The target is a bacterial EndoU nuclease domain-containing protein from Bacillota, and the sequence used here may cover only one of its domains. The binding site is largely helical, formed by the N-terminal stretch of the chain and a helix further along.

Target sequence: MLREKYSHLTPSERSARLQQLAEENAYRRLQELESSIPNAHFLEKHGAQTTLQSQLDRVQYAINPTTKIVETYPNGRLKLPSSATRFMSHRDQLNLIQRSQQILKNTGDIDLAQMPITYKSIIGSGYQRGTLNYGLSYTGQVFFRNNQPITAFPIWGQ

Starting binder, a 63-residue minibinder: MDAEEREEFREEAKEFAKEIDKADEDDDIAKALNSASVQIQLKNPGGFTFEDLIEFILSALFN

The predicted pose of the binder on its target:
């Protein structure tokens, strides 16, 4: 019983422990999900484990936040995204993906499942191309291919 | 969020607290927390933070 297991902790310690457990579980679940889906890179490019500097590098130089490889089109031009963002937590990224997956499952409507989802708290942050302005995000979006999530990211400045 | 929506969330959190209290393993607790967060937010769009959920679950278990 959880009450017995955590009876010796303070209220603050209980909260911190549950948040840490959920975060670690979310990271493992995101790793498993990404590895199971062809061409999915949502954790690799936007995961909470990436740094803000890596997102700045991505929006300036097209450097993948995880692999550190410069991404280019076949003609050699840099694949510069319009913005580069990371989630504040693995829990937020997992929640966004699973909410969109559940909407798709419940409705069968891919367009509805791909609609942006707005949260009451900040879920991510990053940089806008060109201006390099730092911005917060309360809104996430998931895109699907073959009914599987291939990208999931915080929308810069929304 | 108005007071009525907050009370509905609190009641839902009590139900998830019962399930979570039965778990012995940390991974089962964490899985239940993440699942509860998705389910509650589907019913209450724009609703509660993860911290709100934990606060209500812990209140139900220890107070």
């Amino acid at each position: 019983m959880l009450r017995e297991k955590y009876s010796h902790l303070t209220p603050s310690e209980r909260s911190a422990r549950l948040q840490q457990l959920a975060e670690e579980n979310a990271y493992r679940r995101l790793q498993e999900l990404e590895s199971s889906i062809p061409n999915a890179h949502f954790l690799e490019k936007h995961g909470a484990q990436t740094t803000l500097q890596s997102q700045l590098d991505r929006v300036q130089y097209a450097i993948n936040p995880t692999t550190k490889i410069v991404e280019t089109y076949p003609n050699g031009r840099l694949k510069l995204p319009s913005s580069a963002t990371r989630f504040m937590s693995h829990r937020d990224q997992l929640n966004l993906i699973q909410r969109s997956q559940q909407i798709l499952k419940n409705t069968g409507d891919i367009d509805l499942a791909q609609m942006p989802i707005t949260y009451k708290s900040i879920i991510g942050s990053g940089y806008q191309r060109g201006t390099l302005n730092y911005g917060l995000s309360y809104t996430g979006q998931v895109f699907f291919r073959n009914n599987q999530p291939i990208t999931a990211f915080p929308i810069w400045g929304q | 969020m108005d007071a009525e929506e907050r009370e509905e969330f609190r009641e839902e959190a009590k139900e998830f607290a019962k399930e979570i209290d039965k778990a012995d393993e940390d991974d089962d607790i964490a899985k239940a927390l993440n699942s509860a967060s998705v389910q509650i937010q589907l019913k209450n769009p724009g609703g509660f933070t993860f911290e709100d959920l934990i606060e209500f679950i812990l209140s139900a278990l220890f107070n």

All structures and binding outcomes described here are computed predictions, not measurements. Each mutant is made from, and compared with, the best design up to that point, called the parent.

A23M probably leaves the binder holding the target more tightly, and this mutant becomes the parent. Binder position 23 lies in the loop after helix 1, where alanine grazes target M1 and L2 and methionine grazes only L2. Elsewhere, binder I20 comes to rest against target L2, and binder F50 against target Q19, so the benefit may be indirect.

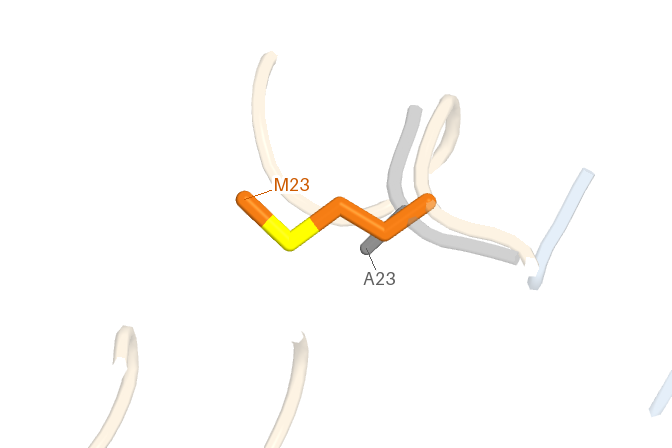
Close-up of A23M, with the old side chain gray and the new one orange; target residues, blue in the close-ups, are too distant to appear here. Throughout, dashed lines are the polar contacts of just the one model drawn; the text follows the consensus of the predictions, so the two can differ.

Introducing K31L and F62L is predicted to lower binding sharply. Position 31, in binder helix 2, remains at the fringe of target N25 and R29. In helix 3, F62 lies against target R3, Y6 and R14, whereas leucine only brushes R14. Losing the broad aromatic face is the likelier cause, although the mutations are not separated.

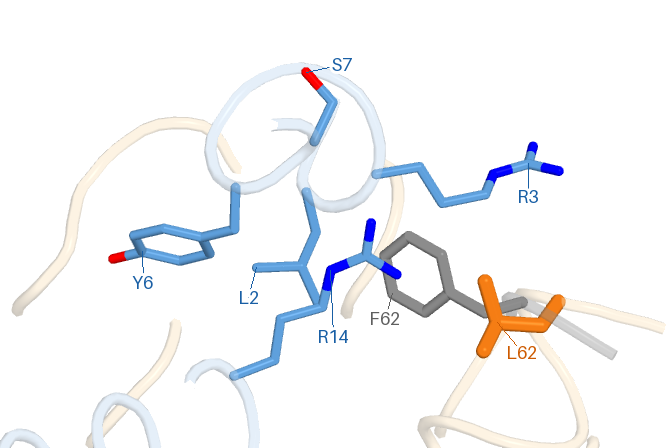
F62L, with target L2, R3, Y6, S7 and R14.

The combination D21L, I54V and L58D is computed to be strongly unfavorable. D21, in binder helix 1, hydrogen-bonds to the backbone of target L2 and R3 and forms a salt bridge with R3; leucine merely rests against R3. In helix 3, V54 preserves the contacts with target S15 and L18, but D58 gives up packing against R14, S15 and L18 for a salt bridge to R14. Either the lost polar anchor or the lost packing could be responsible.

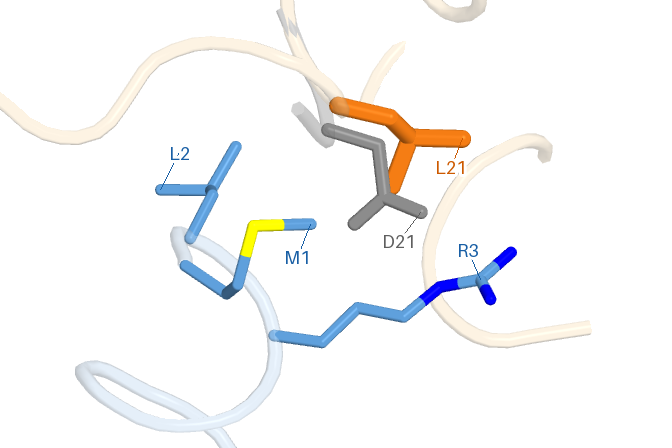
D21L, with target M1, L2 and R3.

D21A alone probably weakens binding. Alanine retains the backbone-to-backbone hydrogen bond with target L2 but loses the side-chain hydrogen bonds and the salt bridge to R3. The carboxylate appears to matter, plausibly because it caps exposed backbone amides beside a positive charge.

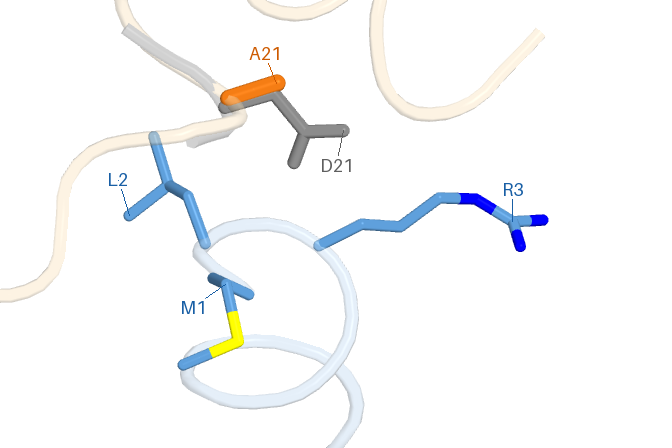
D21A, with target M1, L2 and R3.

Introducing L33Y is expected to reduce binding severely. In the parent, L33 of helix 2 meets target L18 in a hydrophobic contact. The mutant cannot be placed reliably on the target, so its contacts are unknown, but a larger, hydroxyl-bearing ring may not fit this space.

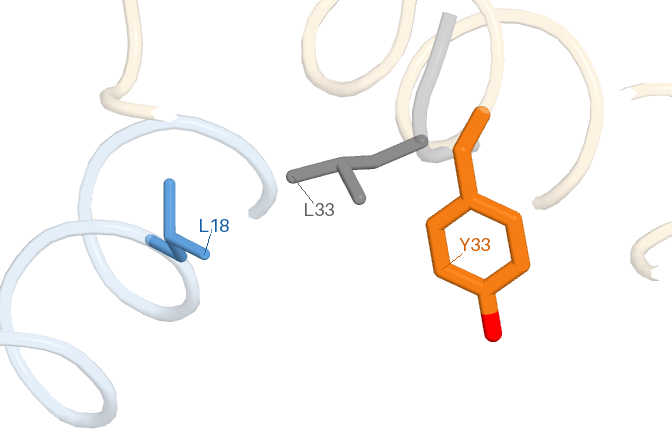
L33Y laid onto the parent's pose, with target L18.

D26N, K31I and F62M together are predicted to be highly unfavorable. In helix 2, N26 stays against target L21 but exchanges the salt bridge to K5 for a hydrogen bond, while I31 remains peripheral. M62 keeps target R3 and R14 but loses Y6. The missing charge and the missing ring are both plausible causes.

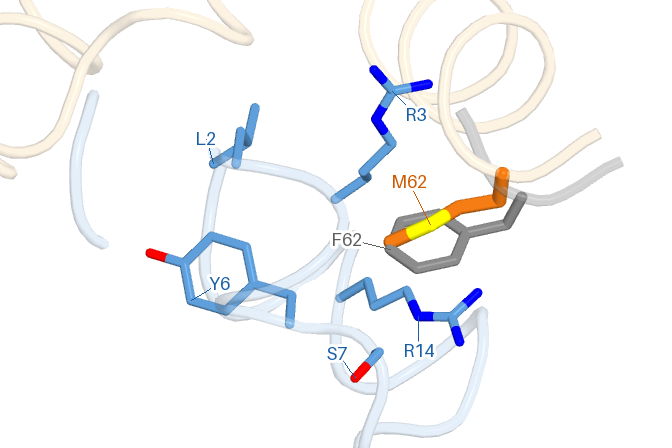
F62M, with target L2, R3, Y6, S7 and R14.

I54P with L58E probably leaves the binder far more weakly bound. P54 shifts from target S15 and L18 to L18 and Q19, and proline is apt to distort helix 3. E58 lies against target P11 and R14 and forms a salt bridge with R14, but leaves S15 and L18. Again, an ion pair from position 58 does not appear to compensate for the accompanying losses.

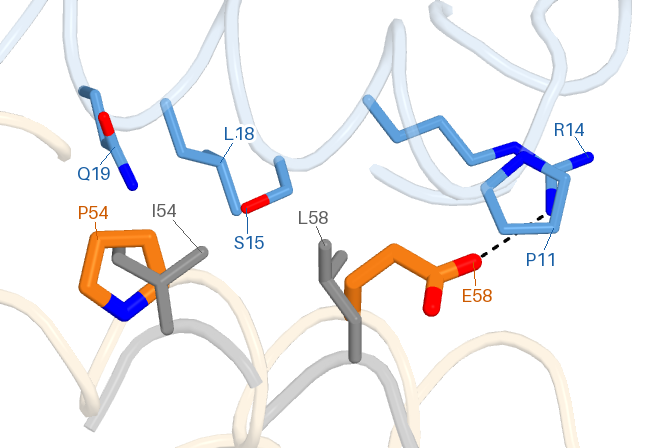
L58E and I54P, with target P11, R14, S15, L18 and Q19.

Introducing Q41E is predicted to leave binding about the same, and the parent is retained. This helix 2 position loses a hydrogen bond to target N95 while gaining a salt bridge to R99 and contact with Y119. The changes may roughly cancel.

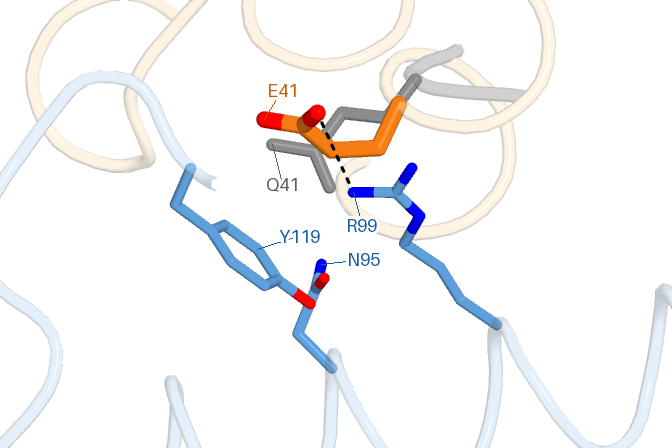
Q41E, with target N95, R99 and Y119.

V38D is computed to be unfavorable for binding. V38, in helix 2, nestles among target N95, Q98 and R99, whereas aspartate only skims Q98. Binder S37 and Q41 also lose their hydrogen bonds to target N95. Despite the nearby arginine, this spot seems to suit a compact nonpolar group.

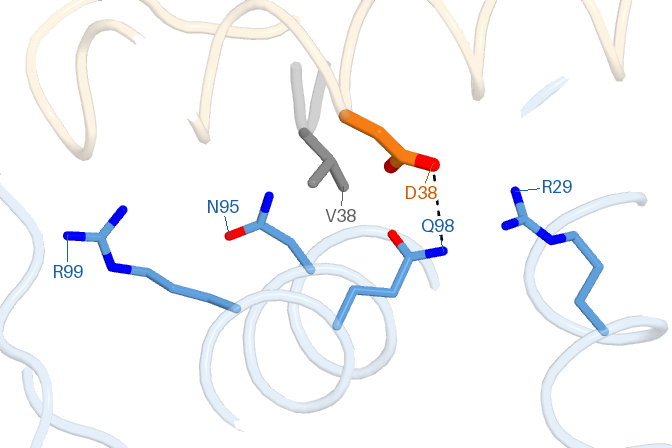
V38D, with target R29, N95, Q98 and R99.

G46Q probably leaves binding much as it is, and is not carried forward. Glycine, in the loop between binder helices 2 and 3, is marginally in contact with target K120. Glutamine adds only a glancing contact with T118, consistent with a position at the rim.

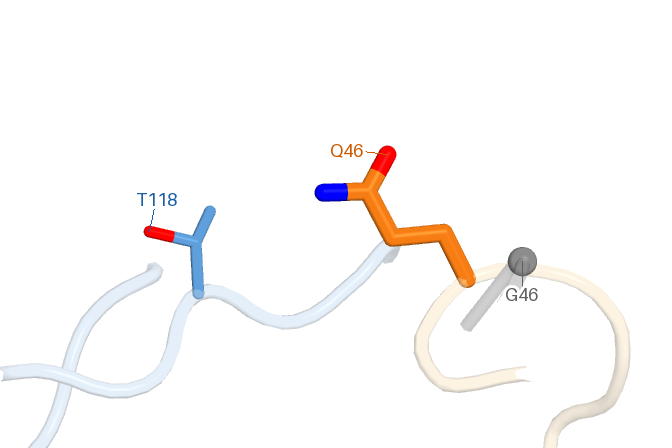
G46Q, with target T118.

Introducing D26E, Q41E and F62Y is predicted to raise binding, and all three pass into the new parent. The longer E26 gives up the salt bridge to target K5, but lies along K5 and L21, hydrogen-bonds to Y6 and pairs with R17. E41 again forms a salt bridge with target R99. Y62 loses contact with target Y6 but holds R3 and R14 and adds a hydrogen bond to the R3 backbone. Since Q41E alone appears neutral, the gain more likely comes from position 26, position 62 or both.

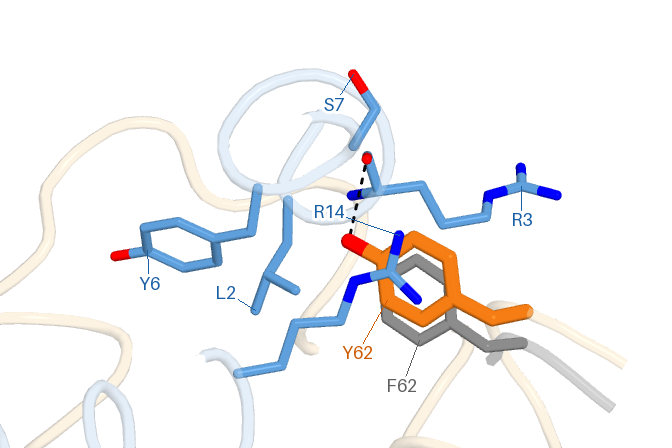
F62Y, with target L2, R3, Y6, S7 and R14.

The set I29N, P45Y and L58F is expected to be very unfavorable. In the parent, I29 of helix 2 touches target L2, the loop residue P45 skirts R99, and L58 sits against R14, S15 and L18. No dependable arrangement emerges for the mutant complex. Added polarity at 29 or bulk at 58 could be disruptive, but neither can be singled out.

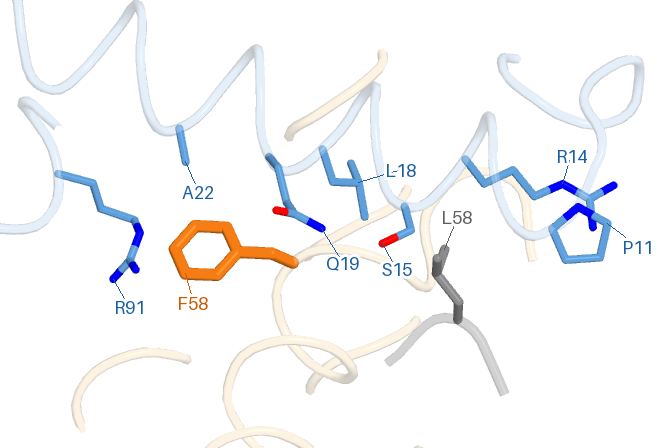
L58F laid onto the parent's pose, with target P11, R14, S15, L18, Q19, A22 and R91.

F50Y probably loosens binding greatly. F50, in helix 3, fits against target Q19, A22 and R91, and tyrosine retains A22 and R91 but not Q19. This modest change in contacts hardly explains so large an effect. One possibility is that the hydroxyl is buried without a hydrogen-bonding partner.

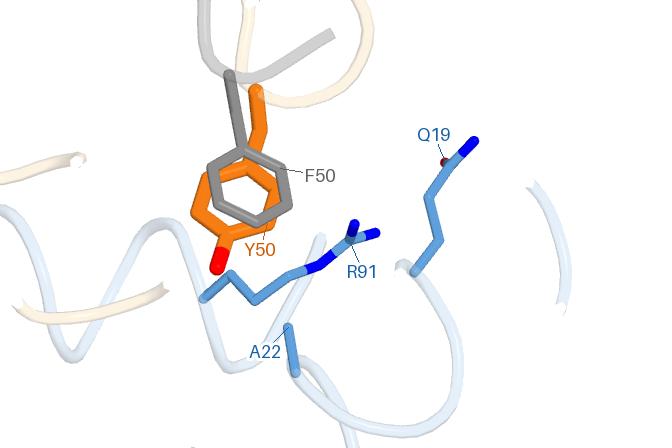
F50Y, with target Q19, A22 and R91.

Introducing E26Q, P45E and Y62D is predicted to cut binding substantially. Q26 keeps target Y6 and L21 but loses K5 and the salt bridge to R17, and E45 finds no lasting partner. D62 pairs with target R14 but gives up the ring's packing and the hydrogen bond to R3. As before, a neutral residue at 26 and a nonaromatic one at 62 occur together, so their effects cannot be separated.

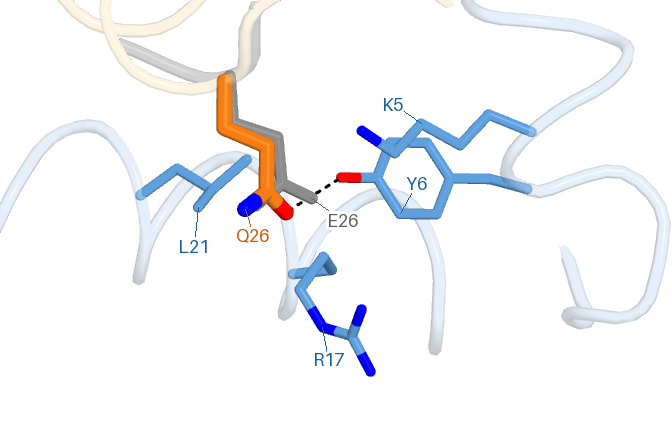
E26Q, with target K5, Y6, R17 and L21.

D27E, N34D and L58H are jointly computed to be strongly unfavorable. In helix 2, D27 hydrogen-bonds to target N25 and forms salt bridges with R28 and R29, none of which glutamate maintains. D34 still bonds to target N25 but loses contact with L94 and the hydrogen bond to the A22 backbone, presumably because it lacks asparagine's amide donor. H58 hydrogen-bonds to target R14 but leaves S15 and L18. Each mutation could contribute.

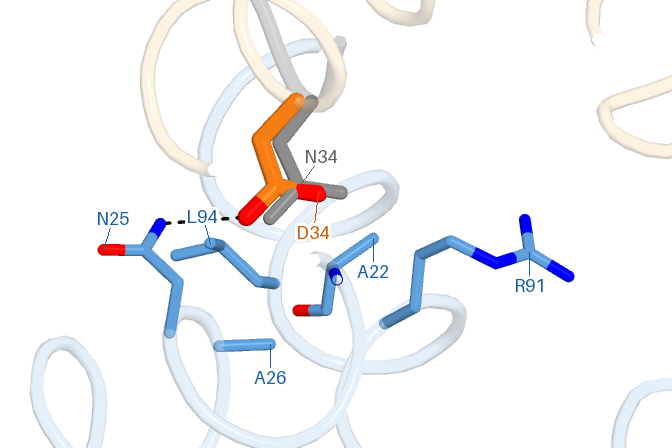
N34D, with target A22, N25, A26, R91 and L94.

K31H, V38I and L42F together probably weaken binding. H31 stays at the edge of the site. In helix 2, I38 keeps target N95 and Q98, and F42 keeps Q102, but both lose R99, as does the packing of binder E41. The larger side chains may fit this target helix less closely.

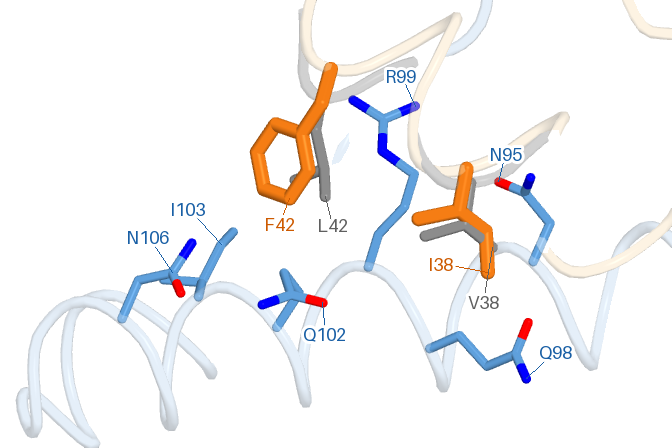
V38I and L42F, with target N95, Q98, R99, Q102, I103 and N106.

Introducing I20L and A30G is predicted to raise binding, and both are carried forward. Each residue actually touches the target less: L20, in helix 1, only grazes target L2, and G30, in helix 2, loses alanine's packing against L21 and N25. However, binder I29 now reaches target L21, and binder L33 reaches A22. Removing the methyl group may let helix 2 settle closer, although I20L could also contribute.

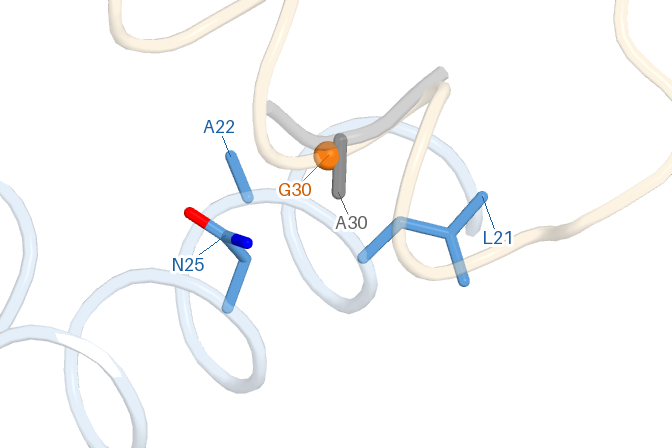
A30G, with target L21, A22 and N25.

K31S is expected to be neutral for binding, and the parent stands. Serine, like lysine, makes only faint contact with target N25 and R29. Binder G46 loses a backbone hydrogen bond to target K120 at no evident cost.

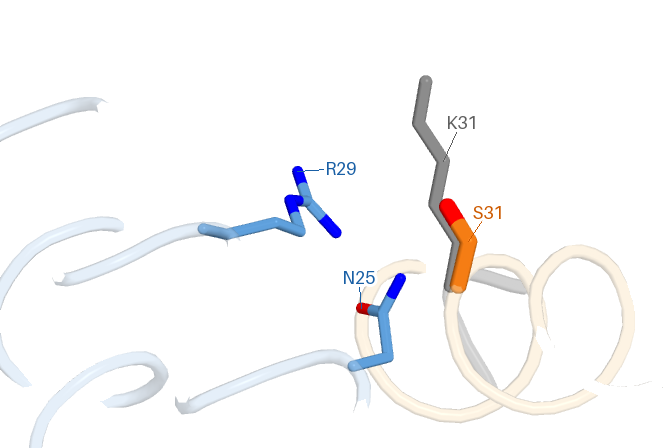
K31S, with target N25 and R29.

G30A with E51P probably leaves the binder less tightly bound. Alanine regains target L21 and N25, but binder I29 and L33 lose their added contacts, and binder D27 loses its hydrogen bond to target N25. This reversal supports a role for glycine. Yet P51, which like glutamate only brushes target Q19, may also disturb helix 3.

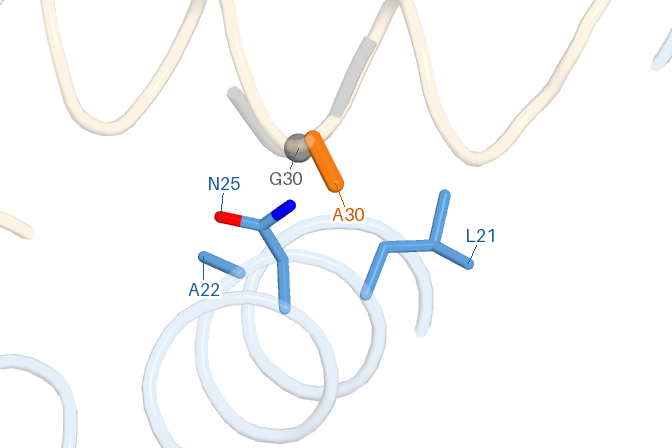
G30A, with target L21, A22 and N25.

The best design overall is the I20L and A30G mutant, which also carries A23M, D26E, Q41E and F62Y. It is predicted to bind far better than the starting binder, with a confidently modelled interface.

Final sequence: MDAEEREEFREEAKEFAKELDKMDEEDDIGKALNSASVQIELKNPGGFTFEDLIEFILSALYN

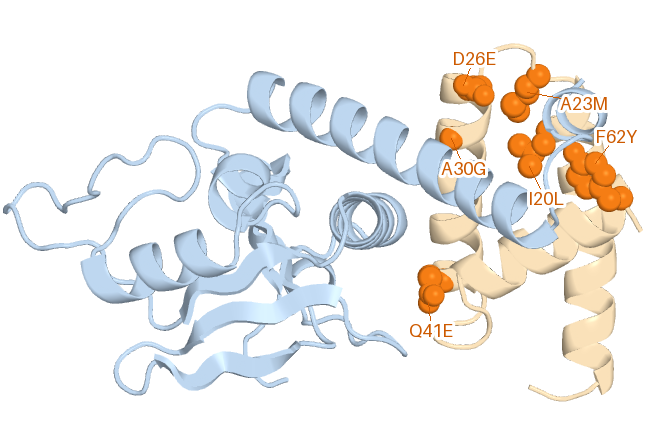
The whole final complex, with the target pale blue, the binder pale orange and side chains that differ from the start shown as orange spheres.

The predictions favor a binder with a closely fitted nonpolar center. Binder L33, I54 and L58 surround target L18, binder F50 meets target Q19, A22 and R91, and binder V38 and L42 lie against the target helix running from N95 to Q102. Glycine at binder position 30 appears to help this fit. Position 62 seems to need an aromatic ring beside target R3 and R14, with tyrosine also bonding to the backbone.

Around this center, the predictions favor specific polar groups on the binder: aspartate at 21 for the target's N-terminal backbone, glutamate at 26 near target K5 and Y6, aspartate at 27 for target N25 and R28, and asparagine at 34 for target A22 and N25. Support for 26, 27 and 34 comes only from combined mutations. Binder positions 31, 41 and 46 tolerate the single substitutions tried.

The clearest changes to avoid are tyrosine at 33 or 50, alanine at 21 and aspartate at 38. Every mutant that replaces L58, removes the ring at 62 or introduces a helical proline is also predicted to fare worse. Although the site is rich in arginine, the predictions do not favor trading well-fitted packing for a new salt bridge.